# Minibinder design against an Enterobacterales DUF6966 domain-containing protein

Target sequence: MKEEIKKLMMKIIVLLAESDEALWVNRFEWLNYCIDTHYDDALYEIKQLFGSANSFNDLILHRNGYMLKKENDELSSLQDELYSLLKKEIANRNAICGKNDI

Starting binder sequence: QSIEQLAAEIYQRLHRDYKRELYEIDSENPNASDEVLYEKHKAAKAAFQEQVSREIEELRAAAQ

Backbone model:
């Protein structure tokens, strides 16, 4: 499942870079690196991007004051898929490790 | 004032309303789980995107 998550992260990075979202690109590049070094911490931190106001989930891609419809449709699909994989993998790893995190 | 400027003004107004709605969702649901907030935010985003598309299409149709 790690390779699927990294694949989705890379697709998101490319889309963000093409849409001039440099701060989010830097954030996701760092988190993608953390997947290889501190996997469980990375999974948790990536999932936290989806939870509240100013989250990654709230992001709208735009250029010159126009909403980028095609790019936002793609972003929404990638966000849904990534969130689903993160939930599944965190639950699976918690079951194996017997963690009591909430 | 060009069509592009009018479209940008529509986007900016709707985007401000969207950001306000997200904060209201969080404040009205202080005990909601992250998963519940995720679904509520996703619904608000979808509604925002649809409203932007509708108003821009109406603007372009009126301007021919």
């Amino acid at each position: 499942m790690k390779e699927e998550i990294k694949k989705l992260m890379m697709k998101i990075i490319v889309l963000l870079a093409e849409s001039d979202e440099a701060l989010w690109v830097n954030r996701f590049e760092w988190l993608n690196y953390c997947i290889d070094t501190h996997y469980d911490d990375a999974l948790y931190e990536i999932k936290q991007l989806f939870g509240s106001a100013n989250s990654f989930n709230d992001l709208i891609l735009h250029r010159n004051g126009y909403m980028l419809k095609k790019e936002n449709d793609e972003l929404s699909s990638l966000q849904d898929e990534l969130y689903s994989l993160l939930k599944k993998e965190i639950a699976n790893r918690n079951a194996i490790c017997g963690k009591n995190d909430i | 004032q060009s069509i592009e400027q009018l479209a940008a003004e529509i986007y900016q107004r709707l985007h401000r309303d969207y950001k306000r709605e997200l904060y209201e969702i969080d404040s009205e649901n202080p005990n909601a789980s992250d998963e519940v907030l995720y679904e509520k935010h996703k619904a608000a985003k979808a509604a925002f995107q649809e409203q932007v598309s509708r108003e821009i299409e109406e603007l372009r149709a009126a301007a021919q």

All structures and binding outcomes described here were predicted computationally, and none was measured in an experiment.

## Candidate 1

The binder replacements Ala7 to Ile in helix 1 and Glu35 to Asp in helix 2 together outperformed the starting design in silico. Ala7 had only grazed target Tyr66, whereas the larger Ile7 rested against it. Glu35 had formed a salt bridge with target Lys87, while the shorter Asp35 paired with target Lys47 and hydrogen-bonded to target Tyr83. Either change could explain the gain. This candidate became the template, the design on which further replacements were made.

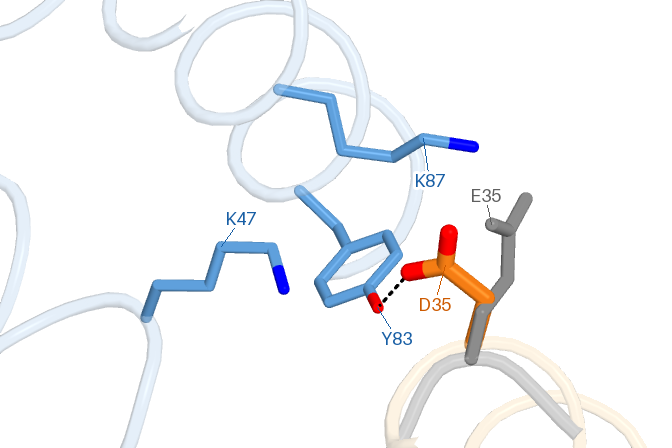
Binder Glu35 to Asp, with the old side chain in gray, the new one in orange and target Lys47, Tyr83 and Lys87 in blue. Only one of the repeated predictions is pictured each time, with dashes for its possible hydrogen bonds; the text counts only contacts that most of the models share.

## Candidate 2

Tyr18 to Arg and Asp26 to Arg, both in binder helix 1, had a negative predicted effect. Tyr18 had lain against target Ile60 and hydrogen-bonded to the backbone of target Asp58, and Asp26 had bonded to the backbone of target Ala53. The candidate could not be placed reliably on the target, so the arginines' contacts were unknown. Disruption of those backbone bonds was a possible cause.

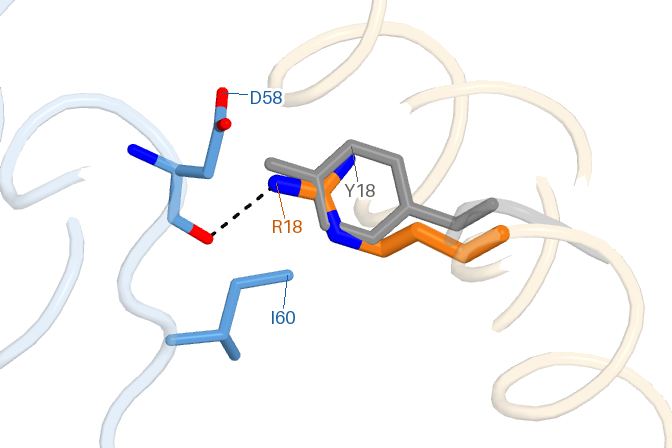
Binder Tyr18 to Arg, with target Asp58 and Ile60.

## Candidate 3

With Tyr18 to Gln in helix 1 and Lys45 to Asn in helix 2, the binder ranked lower than the template. Unlike the tyrosine, Gln18 found no lasting partner. Asn45 kept the lysine's hydrogen bond to the backbone of target Asn57 and added one to target Asp58, but no longer reached target Ile60 or Gln79. Both replacements withdrew nonpolar contact from Ile60, which the new bond probably could not offset.

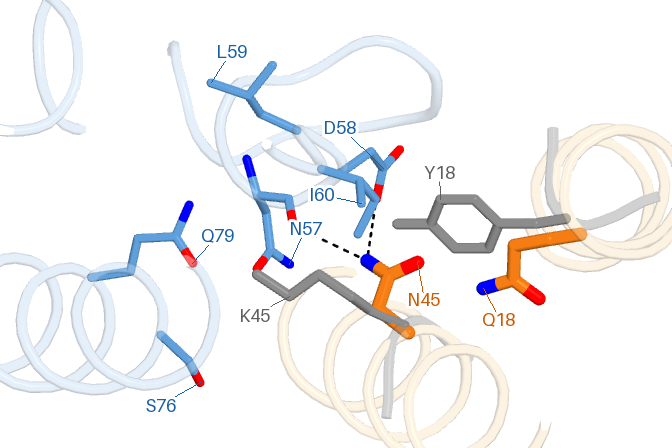
Binder Lys45 to Asn and Tyr18 to Gln, with target Asn57, Asp58, Ile60 and Gln79 among the residues drawn.

## Candidate 4

Tyr18 to Asn and Tyr23 to Arg, along binder helix 1, came out behind in the prediction. Asn18 lost the tyrosine's hold on target Asp58 and Ile60. Tyr23 had leaned on target Ala53 and hydrogen-bonded to target Asn54, whereas Arg23 merely brushed Ala53. A tyrosine offers both a flat surface and a hydroxyl, and neither substitute appeared to fill that double role.

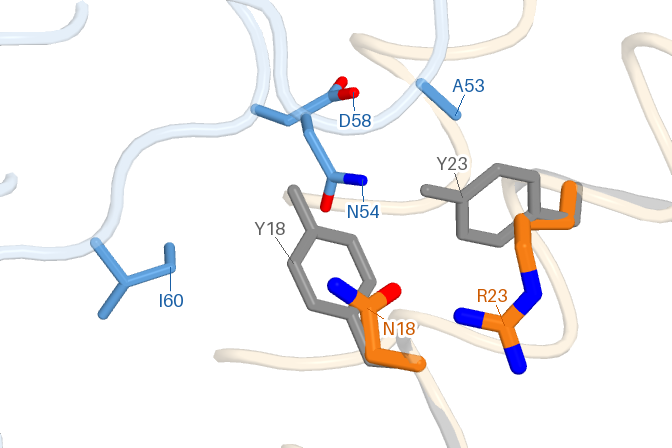
Binder Tyr18 to Asn and Tyr23 to Arg, with target Ala53, Asn54, Asp58 and Ile60.

## Candidate 5

Combining Leu22 to Arg in binder helix 1 with Lys45 to Ser in helix 2 was predicted to be harmful. Leu22 had sat against target Asp58, and Lys45 had spanned target Asn57, Ile60 and Gln79. The modelled complex was too uncertain to show new contacts. Serine was probably too short to stand in for lysine, though the arginine may also have contributed.

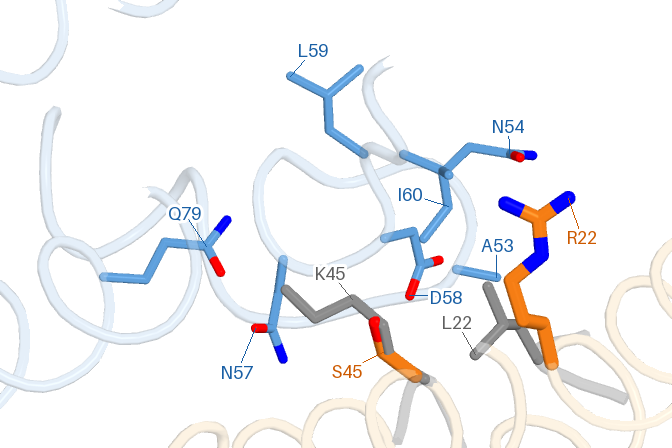
Binder Lys45 to Ser and Leu22 to Arg, with target residues including Asn57, Asp58, Ile60 and Gln79.

## Candidate 6

A binder carrying Ile7 to Tyr in helix 1 and Lys45 to Gln in helix 2 underperformed the template in silico. Tyr7 stayed against target Tyr66. Gln45 retained the contacts with target Asn57 and Ile60, but traded the hydrogen bond to target Gln79 for one to the backbone of target Leu59. Elsewhere, the salt bridge with target Lys47 passed from binder Asp35 to Asp34. With so much preserved or exchanged, the contacts did not clearly explain the decline.

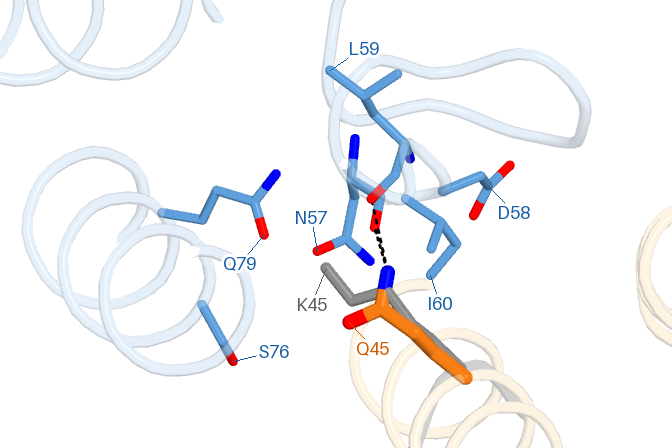
Binder Lys45 to Gln, with target Asn57 through Ile60, Ser76 and Gln79.

## Candidate 7

For Leu22 to Ala in binder helix 1 and Leu37 to Arg in helix 2, the predicted effect was negative. Ala22 touched target Ala53 instead of Asp58, and Arg37 hydrogen-bonded to the backbone of target Gly51, which Leu37 had only skimmed. Target Asp58 gained a salt bridge with binder Lys19 but lost its hydrogen bonds to binder Tyr18 and His41. The original arrangement around Asp58 may have been worth more than the new contacts.

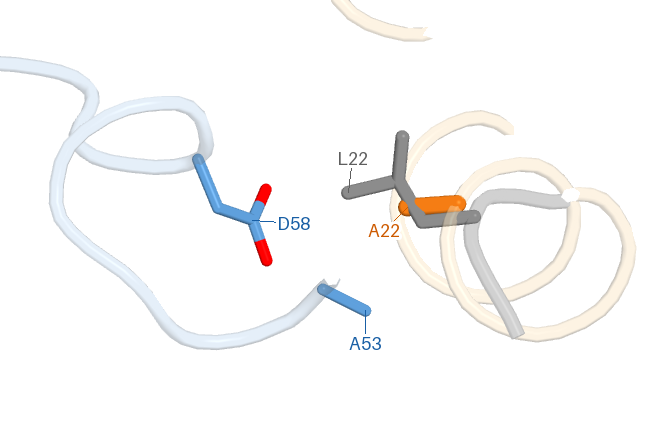
Binder Leu22 to Ala, with target Ala53 and Asp58.

## Candidate 8

Tyr38 to Asp and His41 to Arg, a turn apart in binder helix 2, ranked far lower than the template. Tyr38 had nestled among target Phe50, Asn57 and Tyr83 and hydrogen-bonded to target Asp80. His41 had touched target Ser52 and bonded to target Asp58. No dependable binding arrangement emerged. Plausibly, aspartate both vacated an aromatic site and brought a like charge toward Asp80, but its effect could not be separated from the arginine's.

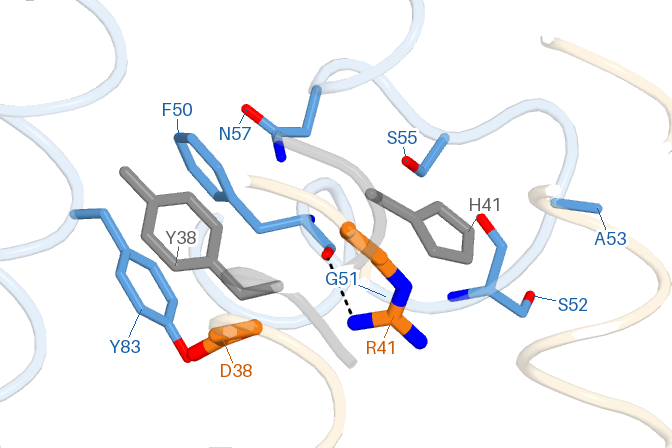
Binder Tyr38 to Asp and His41 to Arg, with target residues including Phe50, Ser52, Asn57 and Tyr83.

## Candidate 9

In binder helix 2, Asp35 to Val together with Lys42 to Tyr was predicted to be very harmful. Asp35 had engaged target Lys47 and Tyr83, while Lys42 had paired with target Asp80. The binder's position became uncertain, leaving no new contacts to interpret. Neither new side chain could form a salt bridge, which suggested that complementary charge mattered here.

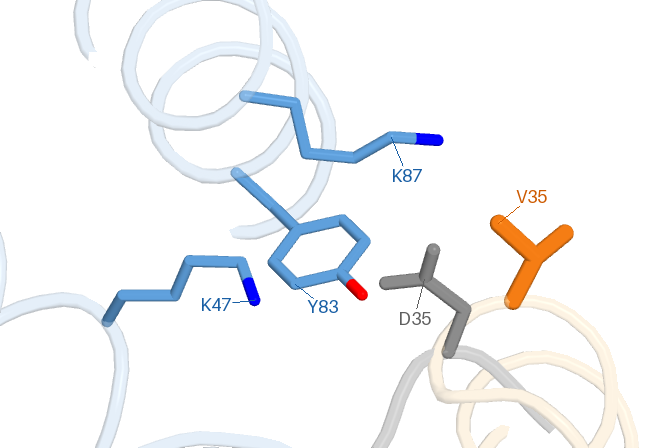
Binder Asp35 to Val, with target Lys47, Tyr83 and Lys87.

## Candidate 10

His15 to Ile in helix 1 and His41 to Thr in helix 2 left the binder behind in the prediction. Position 15 made only glancing contact with target Ile60 in either form. Thr41 lay against target Asn57 and Asp58, but lacked the histidine's contact with target Ser52 and its hydrogen bond to Asp58. Losing that partner for the carboxylate was a likely cost, although it was not tested alone.

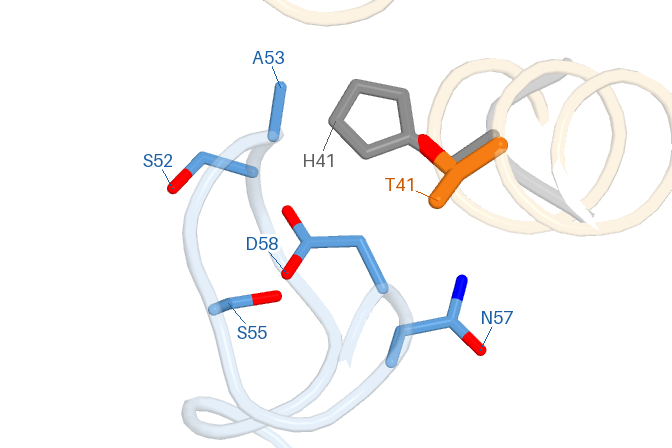
Binder His41 to Thr, with target Ser52, Ala53, Ser55, Asn57 and Asp58.

## Candidate 11

Leu37 to Met and Val52 to Phe, both in binder helix 2, were predicted to be harmless, ranking about level with the template. Met37 gave up a marginal contact with target Gly51, and Phe52 met target Met67 as valine had. Binder Phe48 also reached Met67, while target Tyr66 gained a hydrogen bond from binder Arg60 and lost its packing with binder Glu4. The extra bulk brought no evident net benefit, and the template was kept.

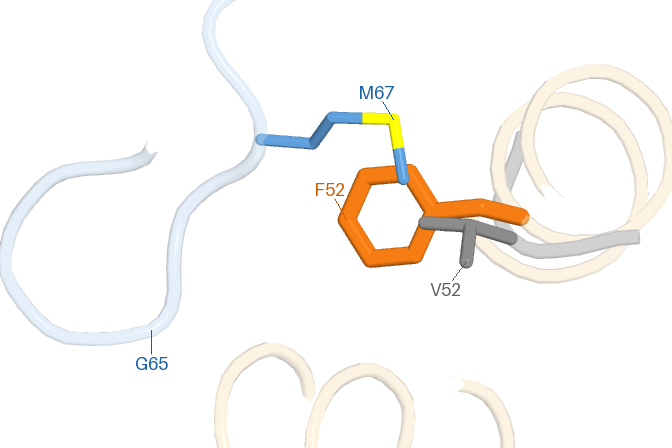
Binder Val52 to Phe, with target Gly65 and Met67.

## Candidate 12

The pairing of Tyr38 to Ser and Phe48 to Leu in binder helix 2 underperformed in silico. It removed the ring lying against target Phe50, Asn57 and Tyr83, as well as the ring resting on target Ile60. The prediction offered no trustworthy placement, so it was only an inference that the smaller side chains covered these surfaces poorly.

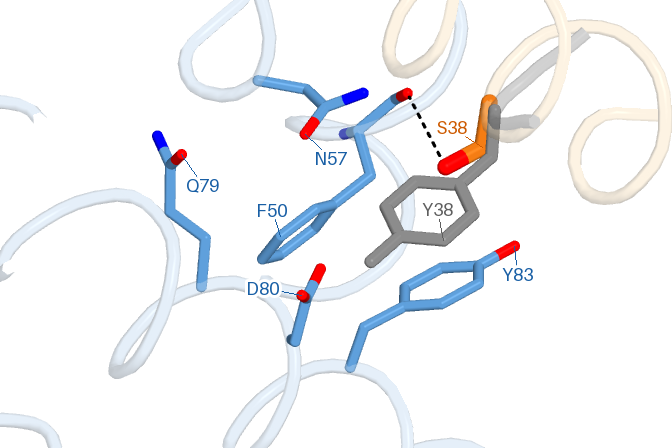
Binder Tyr38 to Ser, with target Phe50, Asn57, Gln79, Asp80 and Tyr83.

## Candidate 13

With Gln12 to Tyr in helix 1 and Tyr38 to Phe in helix 2, the binder came out far ahead in the prediction. Gln12 had made no consistent contact, but Tyr12 lay along target loop residues His62, Asn64 and Gly65 and hydrogen-bonded to the Gly65 backbone. Phe38 kept the ring contacts with target Phe50, Asn57 and Tyr83, without the earlier hydrogen bonds to target Asn57 and Asp80. Target Lys47 switched its salt bridge from binder Asp35 to Asp34.

The added loop coverage was a plausible source of the gain, and the hydroxyl at position 38 appeared dispensable, but neither replacement was isolated. Both entered the template.

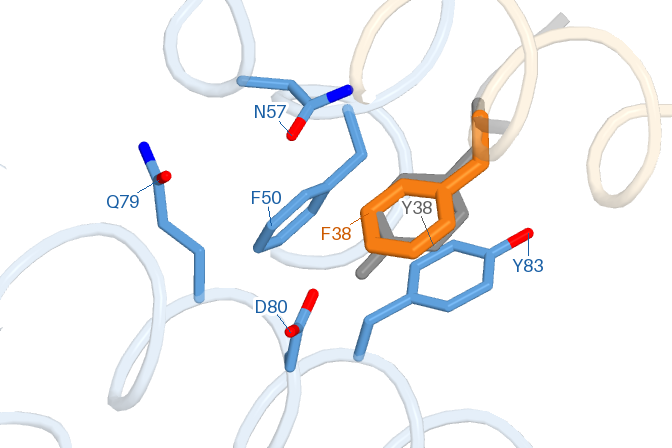
Binder Tyr38 to Phe, with target Phe50, Asn57, Gln79, Asp80 and Tyr83.

## Candidate 14

Tyr11 to Phe in binder helix 1 and Asp34 to Gln near the start of helix 2 ranked higher than the updated template. Phe11 preserved the tyrosine's contacts with target Ile60, His62, Gly65 and Met67. In place of the salt bridge with target Lys47, Gln34 hydrogen-bonded to that lysine's side chain and to the backbones of target Lys47 and Phe50, while lying against Lys47 and target Tyr83. A longer side chain able to both donate and accept hydrogen bonds may have suited this spot, though Phe11 could have contributed. Both were carried forward.

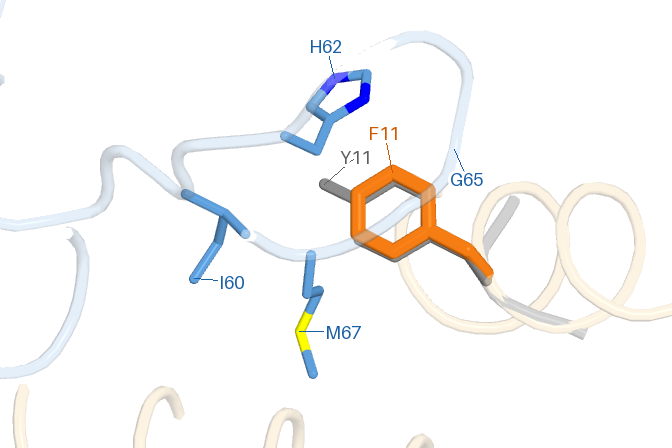
Binder Tyr11 to Phe, with target Ile60, His62, Gly65 and Met67.

## Candidate 15

Phe11 to Trp in binder helix 1 and Leu37 to Thr in helix 2 had a strongly negative predicted effect. Trp11 still met target His62, Gly65 and Met67 but lost Ile60. Thr37 scarcely reached target Gly51, against which Leu37 had settled in this template. Binder Tyr12 also lost target His62 and Asn64, and the backbone of binder Glu4 lost its bond to target Tyr66. The larger ring may have disturbed its neighbours' fit along the loop.

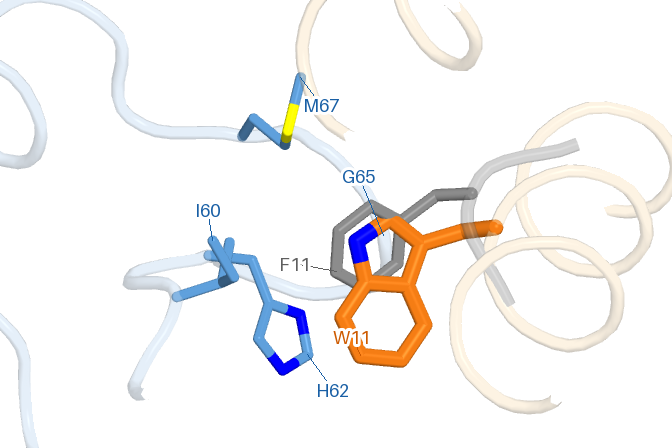
Binder Phe11 to Trp, with target Ile60, His62, Gly65 and Met67.

## Candidate 16

After Tyr12 to His in helix 1 and Phe38 to His in helix 2, the binder ranked lower than the template. Of the tyrosine's loop contacts, His12 kept only a faint touch on target Gly65. His38 stayed against target Tyr83 and hydrogen-bonded to target Asn57, but lost target Phe50. Backbone hydrogen bonds from binder Glu4 and Asp35 also disappeared. The smaller, more polar rings seemed to fill these sites less well.

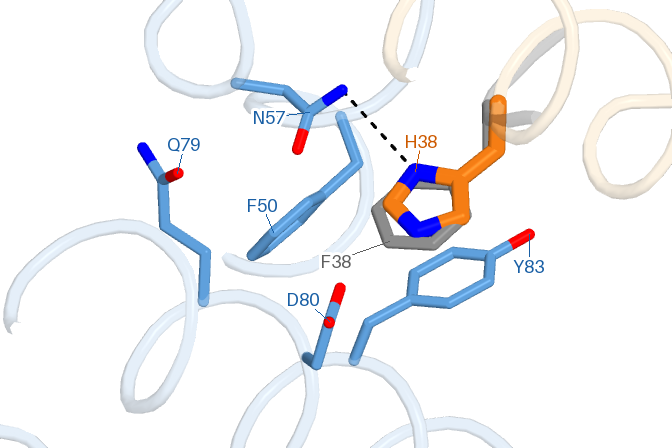
Binder Phe38 to His, with target Phe50, Asn57, Gln79, Asp80 and Tyr83.

## The resulting design

Candidate 14 was the best overall and far outperformed the starting binder in silico. It carried Ala7 to Ile, Tyr11 to Phe, Gln12 to Tyr, Asp34 to Gln, Glu35 to Asp and Tyr38 to Phe, and its interface was predicted with confidence.

Final binder sequence: QSIEQLIAEIFYRLHRDYKRELYEIDSENPNASQDVLFEKHKAAKAAFQEQVSREIEELRAAAQ

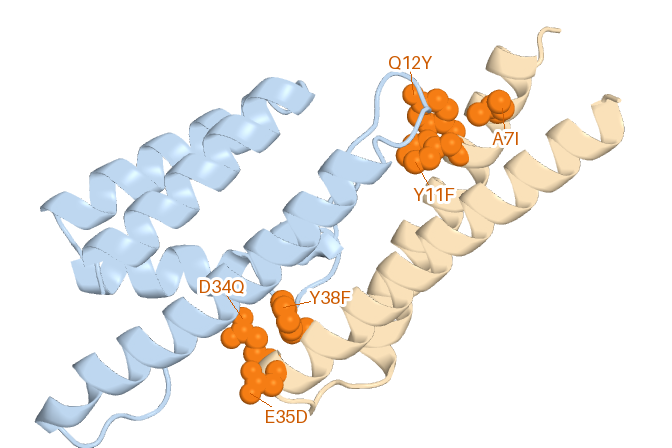
The whole final complex, with the target in pale blue, the binder in pale orange and side chains that differ from the start as orange spheres.

## What the predictions favored

Because replacements came in pairs, preferences at single positions remained inferences. Along the target loop from Ile60 to Met67, the predictions favored broad nonpolar and aromatic coverage by binder Ile7, Phe11, Tyr12, Tyr18 and Phe48, with either Val or Phe at position 52. Against target Phe50 and Tyr83, they favored a phenyl ring at binder position 38.

The preferred polar residues on the binder were Gln34 for the target backbone at Lys47 and Phe50, His41 for target Asp58, and the long Lys45 for target Asn57, Ile60 and Gln79. Binder Asp35 and Lys42 supplied complementary charges, pairing in the final model with target Lys87 and Asp80, respectively.

On the binder, the predictions argued against small or polar substitutes for Phe38, replacing Tyr18 with Arg, Gln or Asn, shortening Lys45, enlarging Phe11 to Trp, disturbing Leu22 or His41, and removing the charges at positions 35 and 42 together.